# Shaping a nanobody against translation initiation factor IF-2

The target is translation initiation factor IF-2 from a marine sediment metagenome, possibly just one domain of the protein.

Target sequence: MGIRHYNIIYNLVDDVDKALKGMLEPSYVEVIDGRAEVRAIFSAGRKEKAAGVHVTEGKATRGVSTRLRRGEQVVVESVVSSLRRFKDNVKEVSAGYECGVVIEDFNEFQVGDILEFFRREKAS

The site lies mostly on β-strands, which carry target residues including Arg39 to Ala44, His54, Arg84, Arg85 and Glu98. Loops contribute Phe86, Lys87 and Val111.

The binder is a nanobody, with three variable loops (CDR1 to CDR3) on a framework. Numbering runs sequentially along each chain and follows no antibody scheme.

Starting binder: QVQLQESGGGLVQAGGSLRLSCAASGSIPSEYMLTWYRQAPGKQREWVATMHNVAKKTYASSVEGRFTLSRDNAKNTVYLQMNSLKPEDTAVYYCNLFSWEAGYWGQGTQVTVSS

This is the structural model for those sequences.
Amino acid sequence: MGIRHYNIIYNLVDDVDKALKGMLEPSYVEVIDGRAEVRAIFSAGRKEKAAGVHVTEGKATRGVSTRLRRGEQVVVESVVSSLRRFKDNVKEVSAGYECGVVIEDFNEFQVGDILEFFRREKAS
Amino acid sequence: QVQLQESGGGLVQAGGSLRLSCAASGSIPSEYMLTWYRQAPGKQREWVATMHNVAKKTYASSVEGRFTLSRDNAKNTVYLQMNSLKPEDTAVYYCNLFSWEAGYWGQGTQVTVSS
């Protein structure tokens, strides 16, 4: 009698605990959307800099994560906070074209730097 | 507002040379890159070369060593010297002025390289 009720309660608690752990520990992979090379450095405000880039692979995308590489070194990982082409703020720019890129809280661009644009997605 | 006028295109035999000009007028921004693109019939527009707002210049691999950018600040003009021309260089060449706040295009100049 008591053993049977104890086992039912114990199994229910264990099932809830497993569900909570699964909800709290998702896995992610990076999906690379594109790459661009820094070719100019613009003043975008009093102390803010923007990179004039040429998109070399895939696309540049506003609001995604970006990784700036200088040779083999990763200089910064942050977010694309602004993406502009001509007069327009745009969502994306395809390979073969130029655009202006602002990276959140980063201003130390150098010509020749490589930007990788990526997203993190849940692994299935 | 900026106006760009390309000139210097024409017909040339393979191995020959042309010099393209991109003259800028109007309210020219203090910081900009000036880029040459080209477009052959039925193909997408292709980047050729960029003159940065300092004396730095970059080139597409297909033209590096053959094409050279230069600038005359008094005339607000950027030049593209094209040497050792090949039939695959045949295209309409456009200049583009791109700044943080605005971008402008010229009308284009035809370059035709015969074999």

All structures and binding outcomes here are computer predictions, not measurements. Each trial makes substitutions in the working design, the best binder so far, and is compared with it.

## Trial 1: T35R, N96W and E101M

With T35R in CDR1 and N96W and E101M in CDR3, the predicted complex seems more loosely bound. Neither the starting binder nor this variant has a reliable placement on the target, so contacts cannot explain the loss. The starting binder remains the working design.

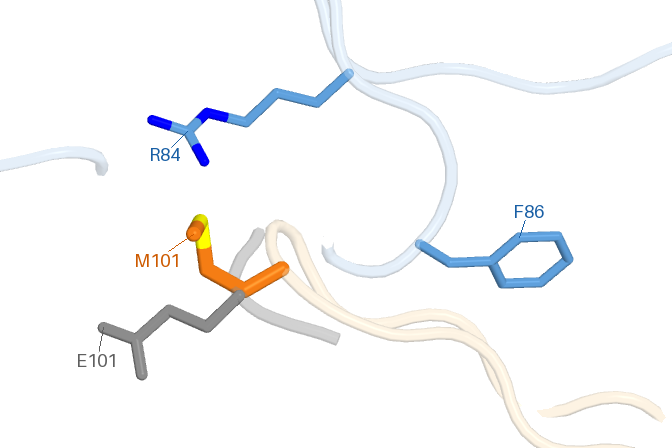
Binder substitution E101M near target Arg84 and Phe86, with the old side chain gray, the new one orange and target residues blue. The close-ups each come from a single predicted structure, whose polar contacts are dashed; some don't hold up in repeat predictions, and the text doesn't count them.

## Trial 2: A102S

Against the working design, A102S in CDR3 keeps predicted affinity about level. Serine adds a hydroxyl, and although the binder can now be placed, this residue only grazes target Phe86. Alanine stays.

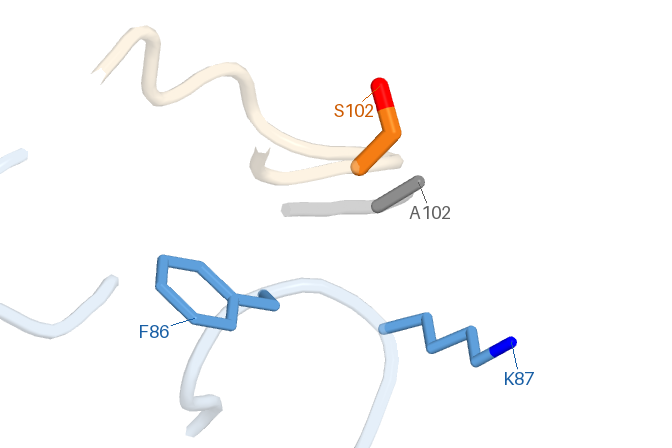
Binder substitution A102S with target Phe86 and Lys87.

## Trial 3: K56A

The K56A variant, altered in CDR2, is predicted to keep its affinity. Alanine just brushes target Val111. Removing lysine's length and charge has no evident cost in this poorly placed binder, but no benefit either, so lysine is retained.

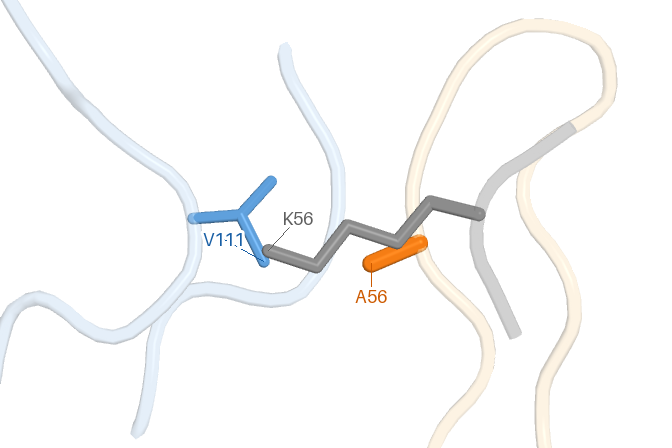
Binder substitution K56A with target Val111.

## Trial 4: K56T

With K56T, the modelled complex seems about as tightly bound as before. Threonine, like alanine, makes only faint contact with target Val111, and its branch and hydroxyl appear to add nothing. The working design is unchanged.

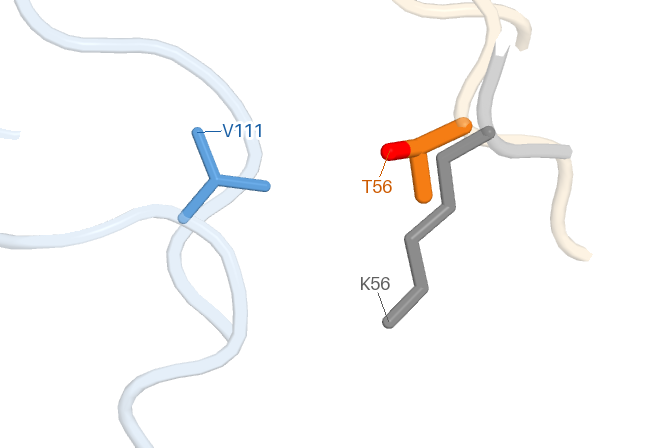
Binder substitution K56T with target Val111, the old binder laid onto the new pose.

## Trial 5: K56R

K56R holds predicted affinity near baseline. Arginine preserves the positive charge, and the binder's placement remains uncertain. Small, polar and charged replacements fare alike, suggesting that position 56 is not limiting at this stage. Lysine stays.

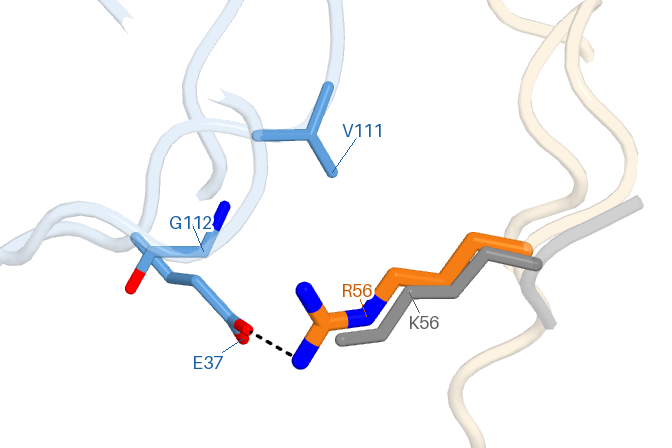
Binder substitution K56R with target Glu37, Val111 and Gly112, the old binder laid onto the new pose.

## Trial 6: N96R

The N96R variant loses predicted affinity and is dropped. There is no trustworthy pose to interpret. Both arginine here and tryptophan in trial 1 are larger than asparagine, so the base of CDR3 may have little room, though only arginine is tested alone.

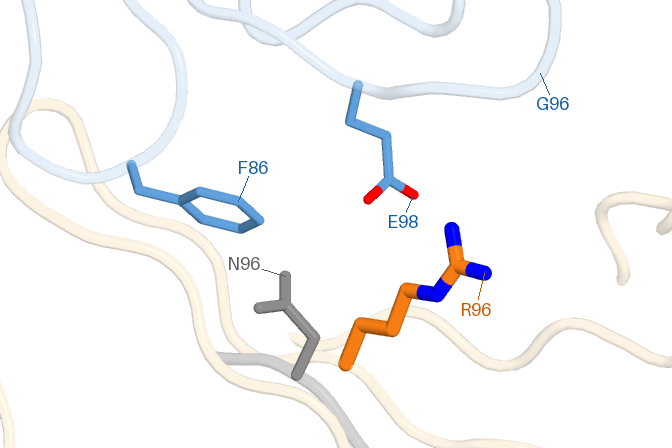
Binder substitution N96R with target Phe86, Gly96 and Glu98.

## Trial 7: Y104M

With Y104M in CDR3, the predicted complex seems more tightly bound. The binder now has a defined pose, yet Met104 makes no lasting contact with the target, so its contacts do not explain the gain. Exchanging a rigid ring for a flexible chain may help the loop settle. This becomes the working design.

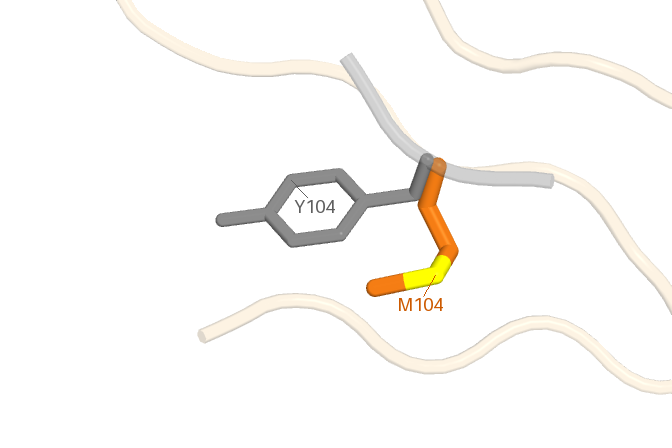
Binder substitution Y104M, with no target residue close enough to be drawn.

## Trial 8: H52N

Relative to the working design, H52N in CDR2 greatly raises predicted affinity. Histidine lies against target Arg39 and hydrogen-bonds to its backbone. Asparagine keeps that bond but rests against target Ala40, while binder Lys56 comes into contact with target Val111.

Since both residues make the hydrogen bond, the gain probably reflects fit: the smaller amide may let CDR2 sit more snugly along the strand. H52N is carried forward.

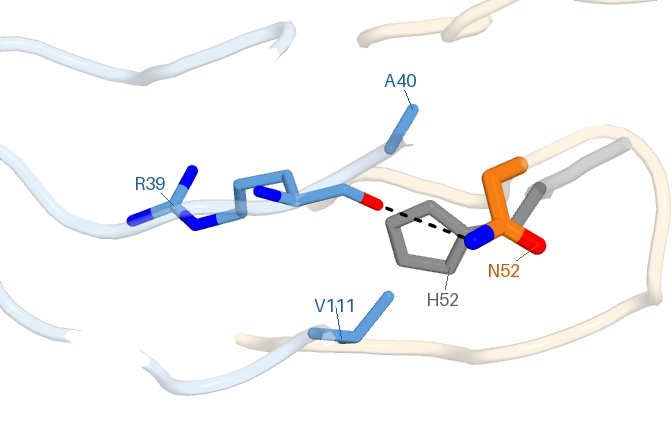
Binder substitution H52N with target Arg39, Ala40 and Val111.

## Trial 9: M33I, T58P and F98L

The variant with M33I in CDR1, T58P in CDR2 and F98L in CDR3 loses much of its predicted affinity. Binder Met33 spans target Arg39, Ala40, Gly52 and Glu98. The shorter, branched isoleucine picks up target Phe42 but no longer reaches Arg39 or Glu98.

Binder Phe98 contacts target Phe42, Arg85, Phe86 and Glu98 to Gly100, whereas leucine gives up Phe42, Arg85 and Gly100. Proline loses threonine's slight touch on target Arg39, and binder Trp100 loses a backbone hydrogen bond to target Arg84. Thinner packing is a plausible cause, but no single substitution can be blamed. None is kept.

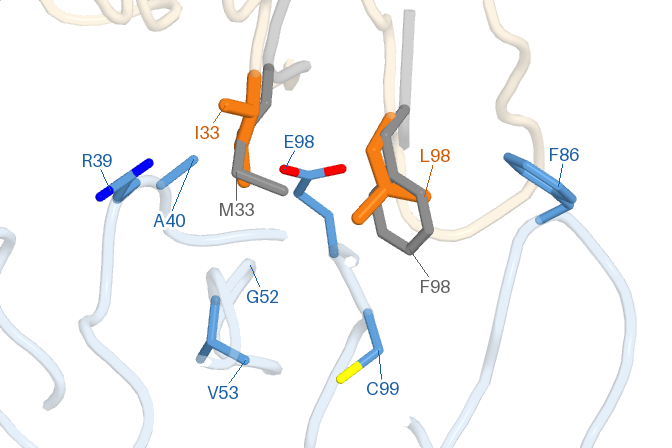
Binder substitutions F98L and M33I with target residues including Arg39, Ala40, Phe86 and Glu98.

## Trial 10: A55D, W100L and G103E

With A55D in CDR2 and W100L and G103E in CDR3, the computed complex seems more tightly bound. Binder position 55 has no persistent target contact before or after.

Binder Trp100 spreads over target Phe42, Ala44, Ala50, Arg84, Gly100 and Val102. Leucine retains only Phe42 and Ala44, and the backbone hydrogen bond to target Arg84 gives way to one with the backbone of target Lys87. Binder Phe98 also leaves target Gly100. More contact is evidently not always better.

Where binder Gly103 merely skims target Phe86, glutamate lies against it and forms a salt bridge with target Arg85, though close to the like charge of target Glu98. This trial cannot apportion the credit, and all three substitutions enter the working design.

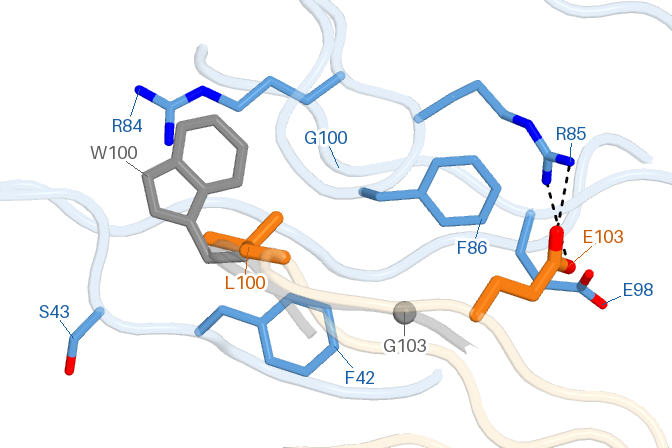
Binder substitutions W100L and G103E with target residues including Phe42, Arg84, Arg85, Phe86 and Glu98.

## Trial 11: Y32F, L100E and E101G

Together, Y32F in CDR1 and L100E and E101G in CDR3 sharply lower predicted affinity. Binder Glu100 still meets target Phe42 and gains a salt bridge with target Arg84, but loses target Ala44 and the backbone bond to target Lys87. The ion pair may not repay the cost of stripping water from a charge beside a nonpolar surface.

Binder positions 32 and 101 touch the target only lightly either way, although glycine could loosen CDR3. The set is discarded.

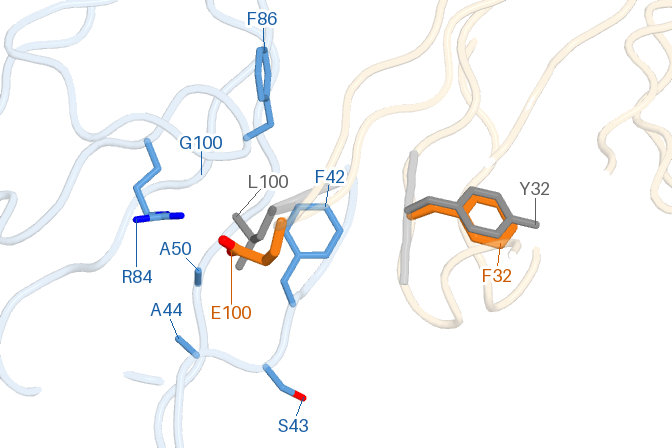
Binder substitutions L100E and Y32F with target residues including Phe42, Ala44 and Arg84.

## Trial 12: E103L

The E103L variant keeps roughly the same predicted affinity. Leucine stays against target Phe86, losing both the salt bridge to target Arg85 and the like-charge encounter with target Glu98. Those effects may cancel. Binder Met33 also loses a contact with target Phe42, at no apparent cost. Glutamate remains.

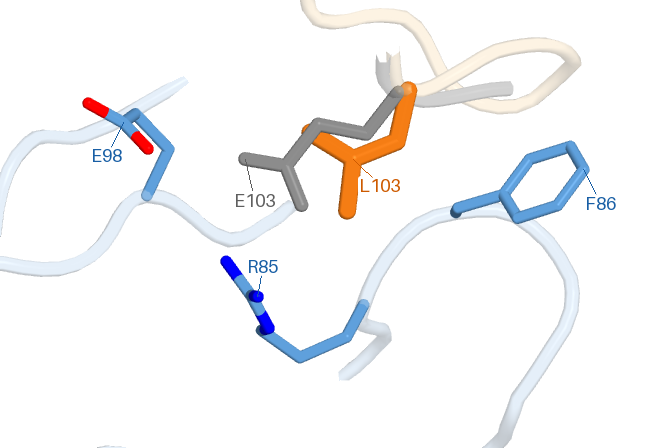
Binder substitution E103L with target Arg85, Phe86 and Glu98.

## Trial 13: Y32D, L100K and A102V

With Y32D, L100K and A102V, the predicted complex seems far more loosely bound. Binder Lys100 keeps target Phe42 and the backbone bond to target Lys87, and adds a hydrogen bond to the backbone of target Ser43. It loses target Ala44, and binder Met33 leaves Phe42.

Binder positions 32 and 102 remain marginal contacts. A charge at position 100 again accompanies a large loss, but so does replacing binder Tyr32, so the cause is unresolved. The working design stands.

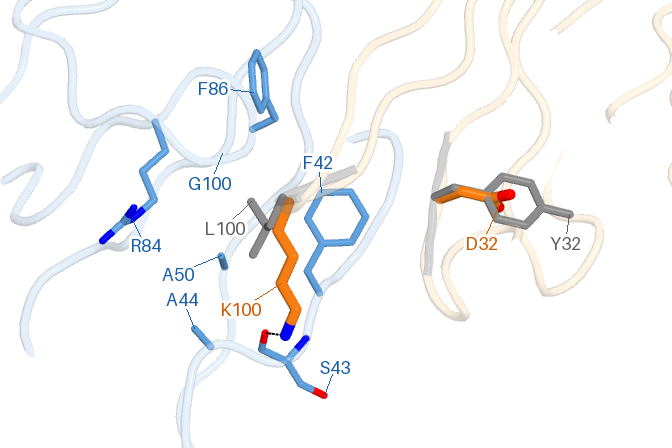
Binder substitutions L100K and Y32D with target residues including Phe42, Ser43 and Ala44.

## Trial 14: T35L, F98L and E103S

Combining T35L, F98L and E103S lowers predicted affinity steeply. The binder no longer has a dependable pose, so the former contacts of its Phe98 and Glu103 cannot be traced. Suspicion falls on F98L, shared with trial 9, since a flat ring can cover a surface that leucine cannot. However, binder Thr35 has no regular target contact, and enlarging it could disturb the nanobody itself. All three are dropped.

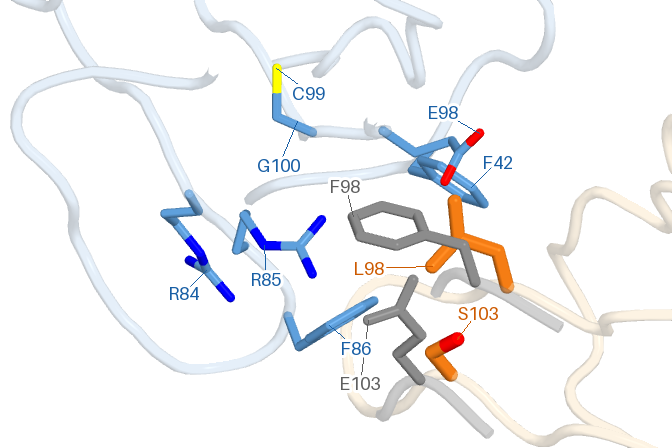
Binder substitutions F98L and E103S with target residues including Phe42, Arg85, Phe86 and Glu98.

## Trial 15: E31V

The E31V variant, altered in CDR1, suffers a large loss of predicted affinity. Glutamate lies against target Phe42 and hydrogen-bonds to the backbone and side chain of target Ser43. Valine keeps the Phe42 contact but cannot form those bonds.

Binder Met33 also leaves target Phe42, and binder Leu100 leaves target Ala44. New contacts, from binder Trp47 to target His54 and binder Thr58 to target Arg39, do not compensate. Glutamate seems to anchor this end of the interface, and it stays.

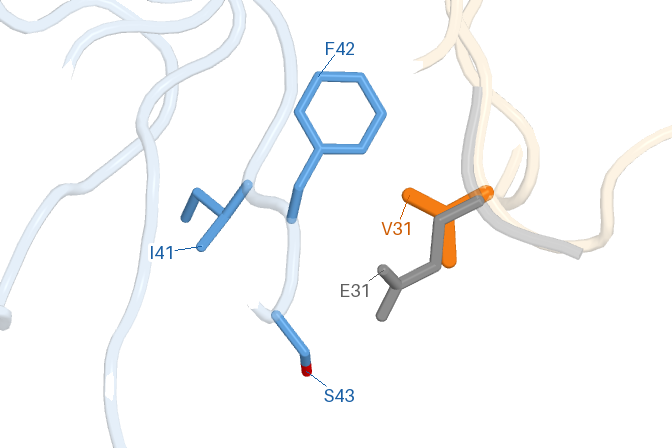
Binder substitution E31V with target Ile41, Phe42 and Ser43.

## Trial 16: E103G

With E103G, the modelled complex seems about as tightly bound. Restoring glycine removes the salt bridge to target Arg85 and the nearby like charge of target Glu98, leaving a glancing touch on target Phe86. This suggests that the gain in trial 10 comes from W100L, A55D or both. The working design keeps glutamate.

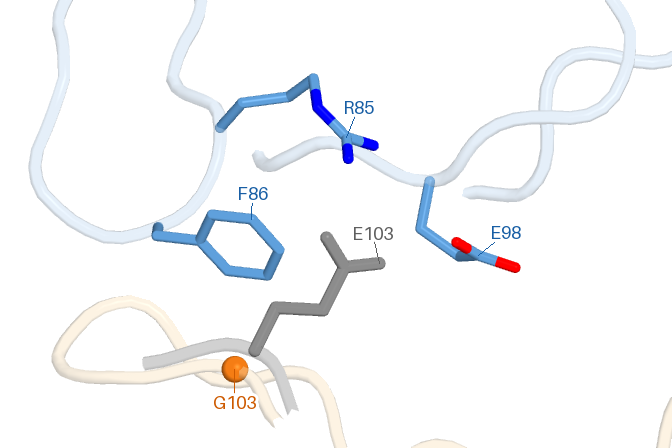
Binder substitution E103G with target Arg85, Phe86 and Glu98.

## Trial 17: N52M

Compared with the working design, N52M greatly lowers predicted affinity. Methionine lies against target Arg39 and Ala40 but loses the hydrogen bond to the Arg39 backbone. Binder Leu100 gains target Ala50, while binder Met33 loses target Phe42.

Histidine makes the bond but is bulkier, and methionine is longer and fails to make it. The position therefore appears to need both compactness and polarity. Asparagine is retained.

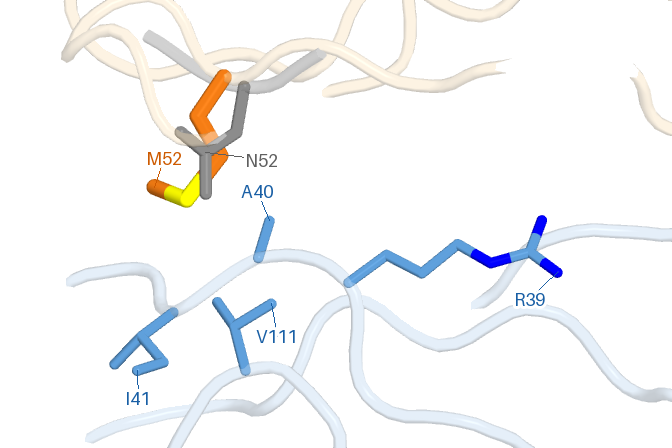
Binder substitution N52M with target Arg39, Ala40, Ile41 and Val111.

## Trial 18: A102M

The A102M variant is expected to keep its affinity. Despite its length, methionine only grazes target Phe86, just as alanine does. Together with the serine in trial 2, this suggests a tolerant position at the rim. Alanine stays.

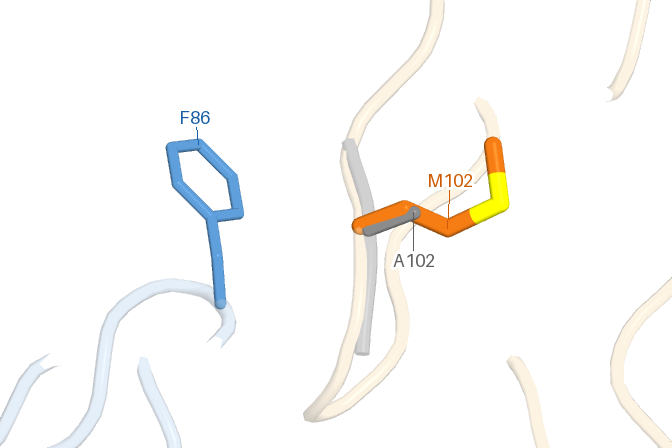
Binder substitution A102M with target Phe86.

## Trial 19: T58E, L100R and A102Y

With T58E, L100R and A102Y, the predicted complex seems much more loosely bound. Binder Glu58 contacts target Arg39 and Val111 more fully than threonine does, but brings its negative charge near target Glu37.

Binder Arg100 covers target Phe42, Ala44 and Ala50 and hydrogen-bonds to the target Ser43 backbone, yet it approaches the positive target Arg84 and loses the backbone bond to target Lys87. Binder Tyr102 only skims target Phe86, and binder Met33 leaves Phe42. Charge repulsion at either position could outweigh the added packing. The set is not kept.

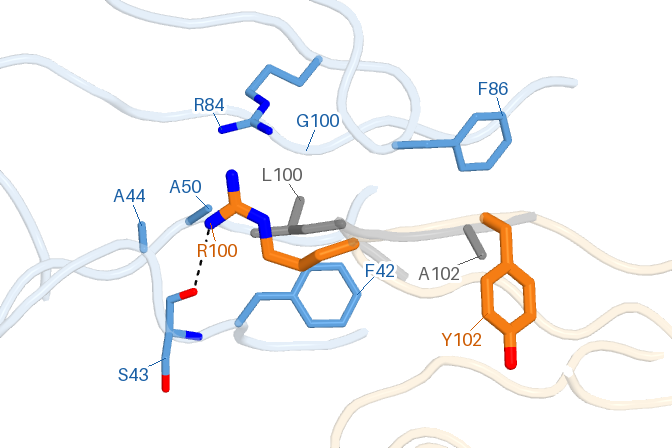
Binder substitutions L100R and A102Y with target residues including Phe42, Ser43, Arg84 and Phe86.

## What this target wants from a binder

The best design is the one from trial 10, carrying H52N, A55D, W100L, G103E and Y104M. It has a confidently modelled interface and is predicted to bind far better than the starting binder.

Final binder: QVQLQESGGGLVQAGGSLRLSCAASGSIPSEYMLTWYRQAPGKQREWVATMNNVDKKTYASSVEGRFTLSRDNAKNTVYLQMNSLKPEDTAVYYCNLFSLEAEMWGQGTQVTVSS

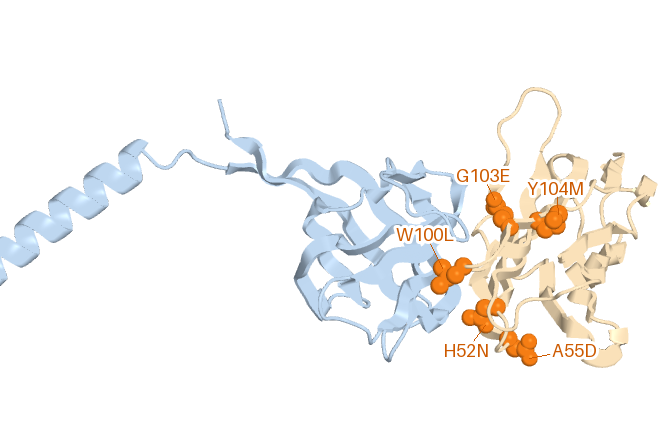
The whole final complex, with the target pale blue, the binder pale orange and side chains that differ from the start as orange spheres.

The predictions most clearly favor precise polar contacts along the target strand from Arg39 to Ser43. Binder position 31 suits glutamate, which hydrogen-bonds to target Ser43, and position 52 suits a compact asparagine that reaches the target Arg39 backbone. The nonpolar replacements tried at either position are costly.

They also favor nonpolar packing around target Phe42, from the binder's flexible Met33, aromatic Phe98 and uncharged Leu100, although this evidence comes from combined substitutions. Binder Met104 helps without any steady target contact.

The framework contributes too, though these positions are never varied. Binder Tyr37 hydrogen-bonds to target His54 and Glu98, and binder Trp47 joins Thr50 of CDR2 against target Arg39. Binder positions 102 and 103 tolerate varied side chains, as does position 56 in the starting binder.

The predictions argue against arginine at binder position 96 and, less certainly, against shrinking binder Phe98, putting a charge at position 100 or placing an acid near target Glu37. They give no reason to add a salt bridge or extra bulk for its own sake.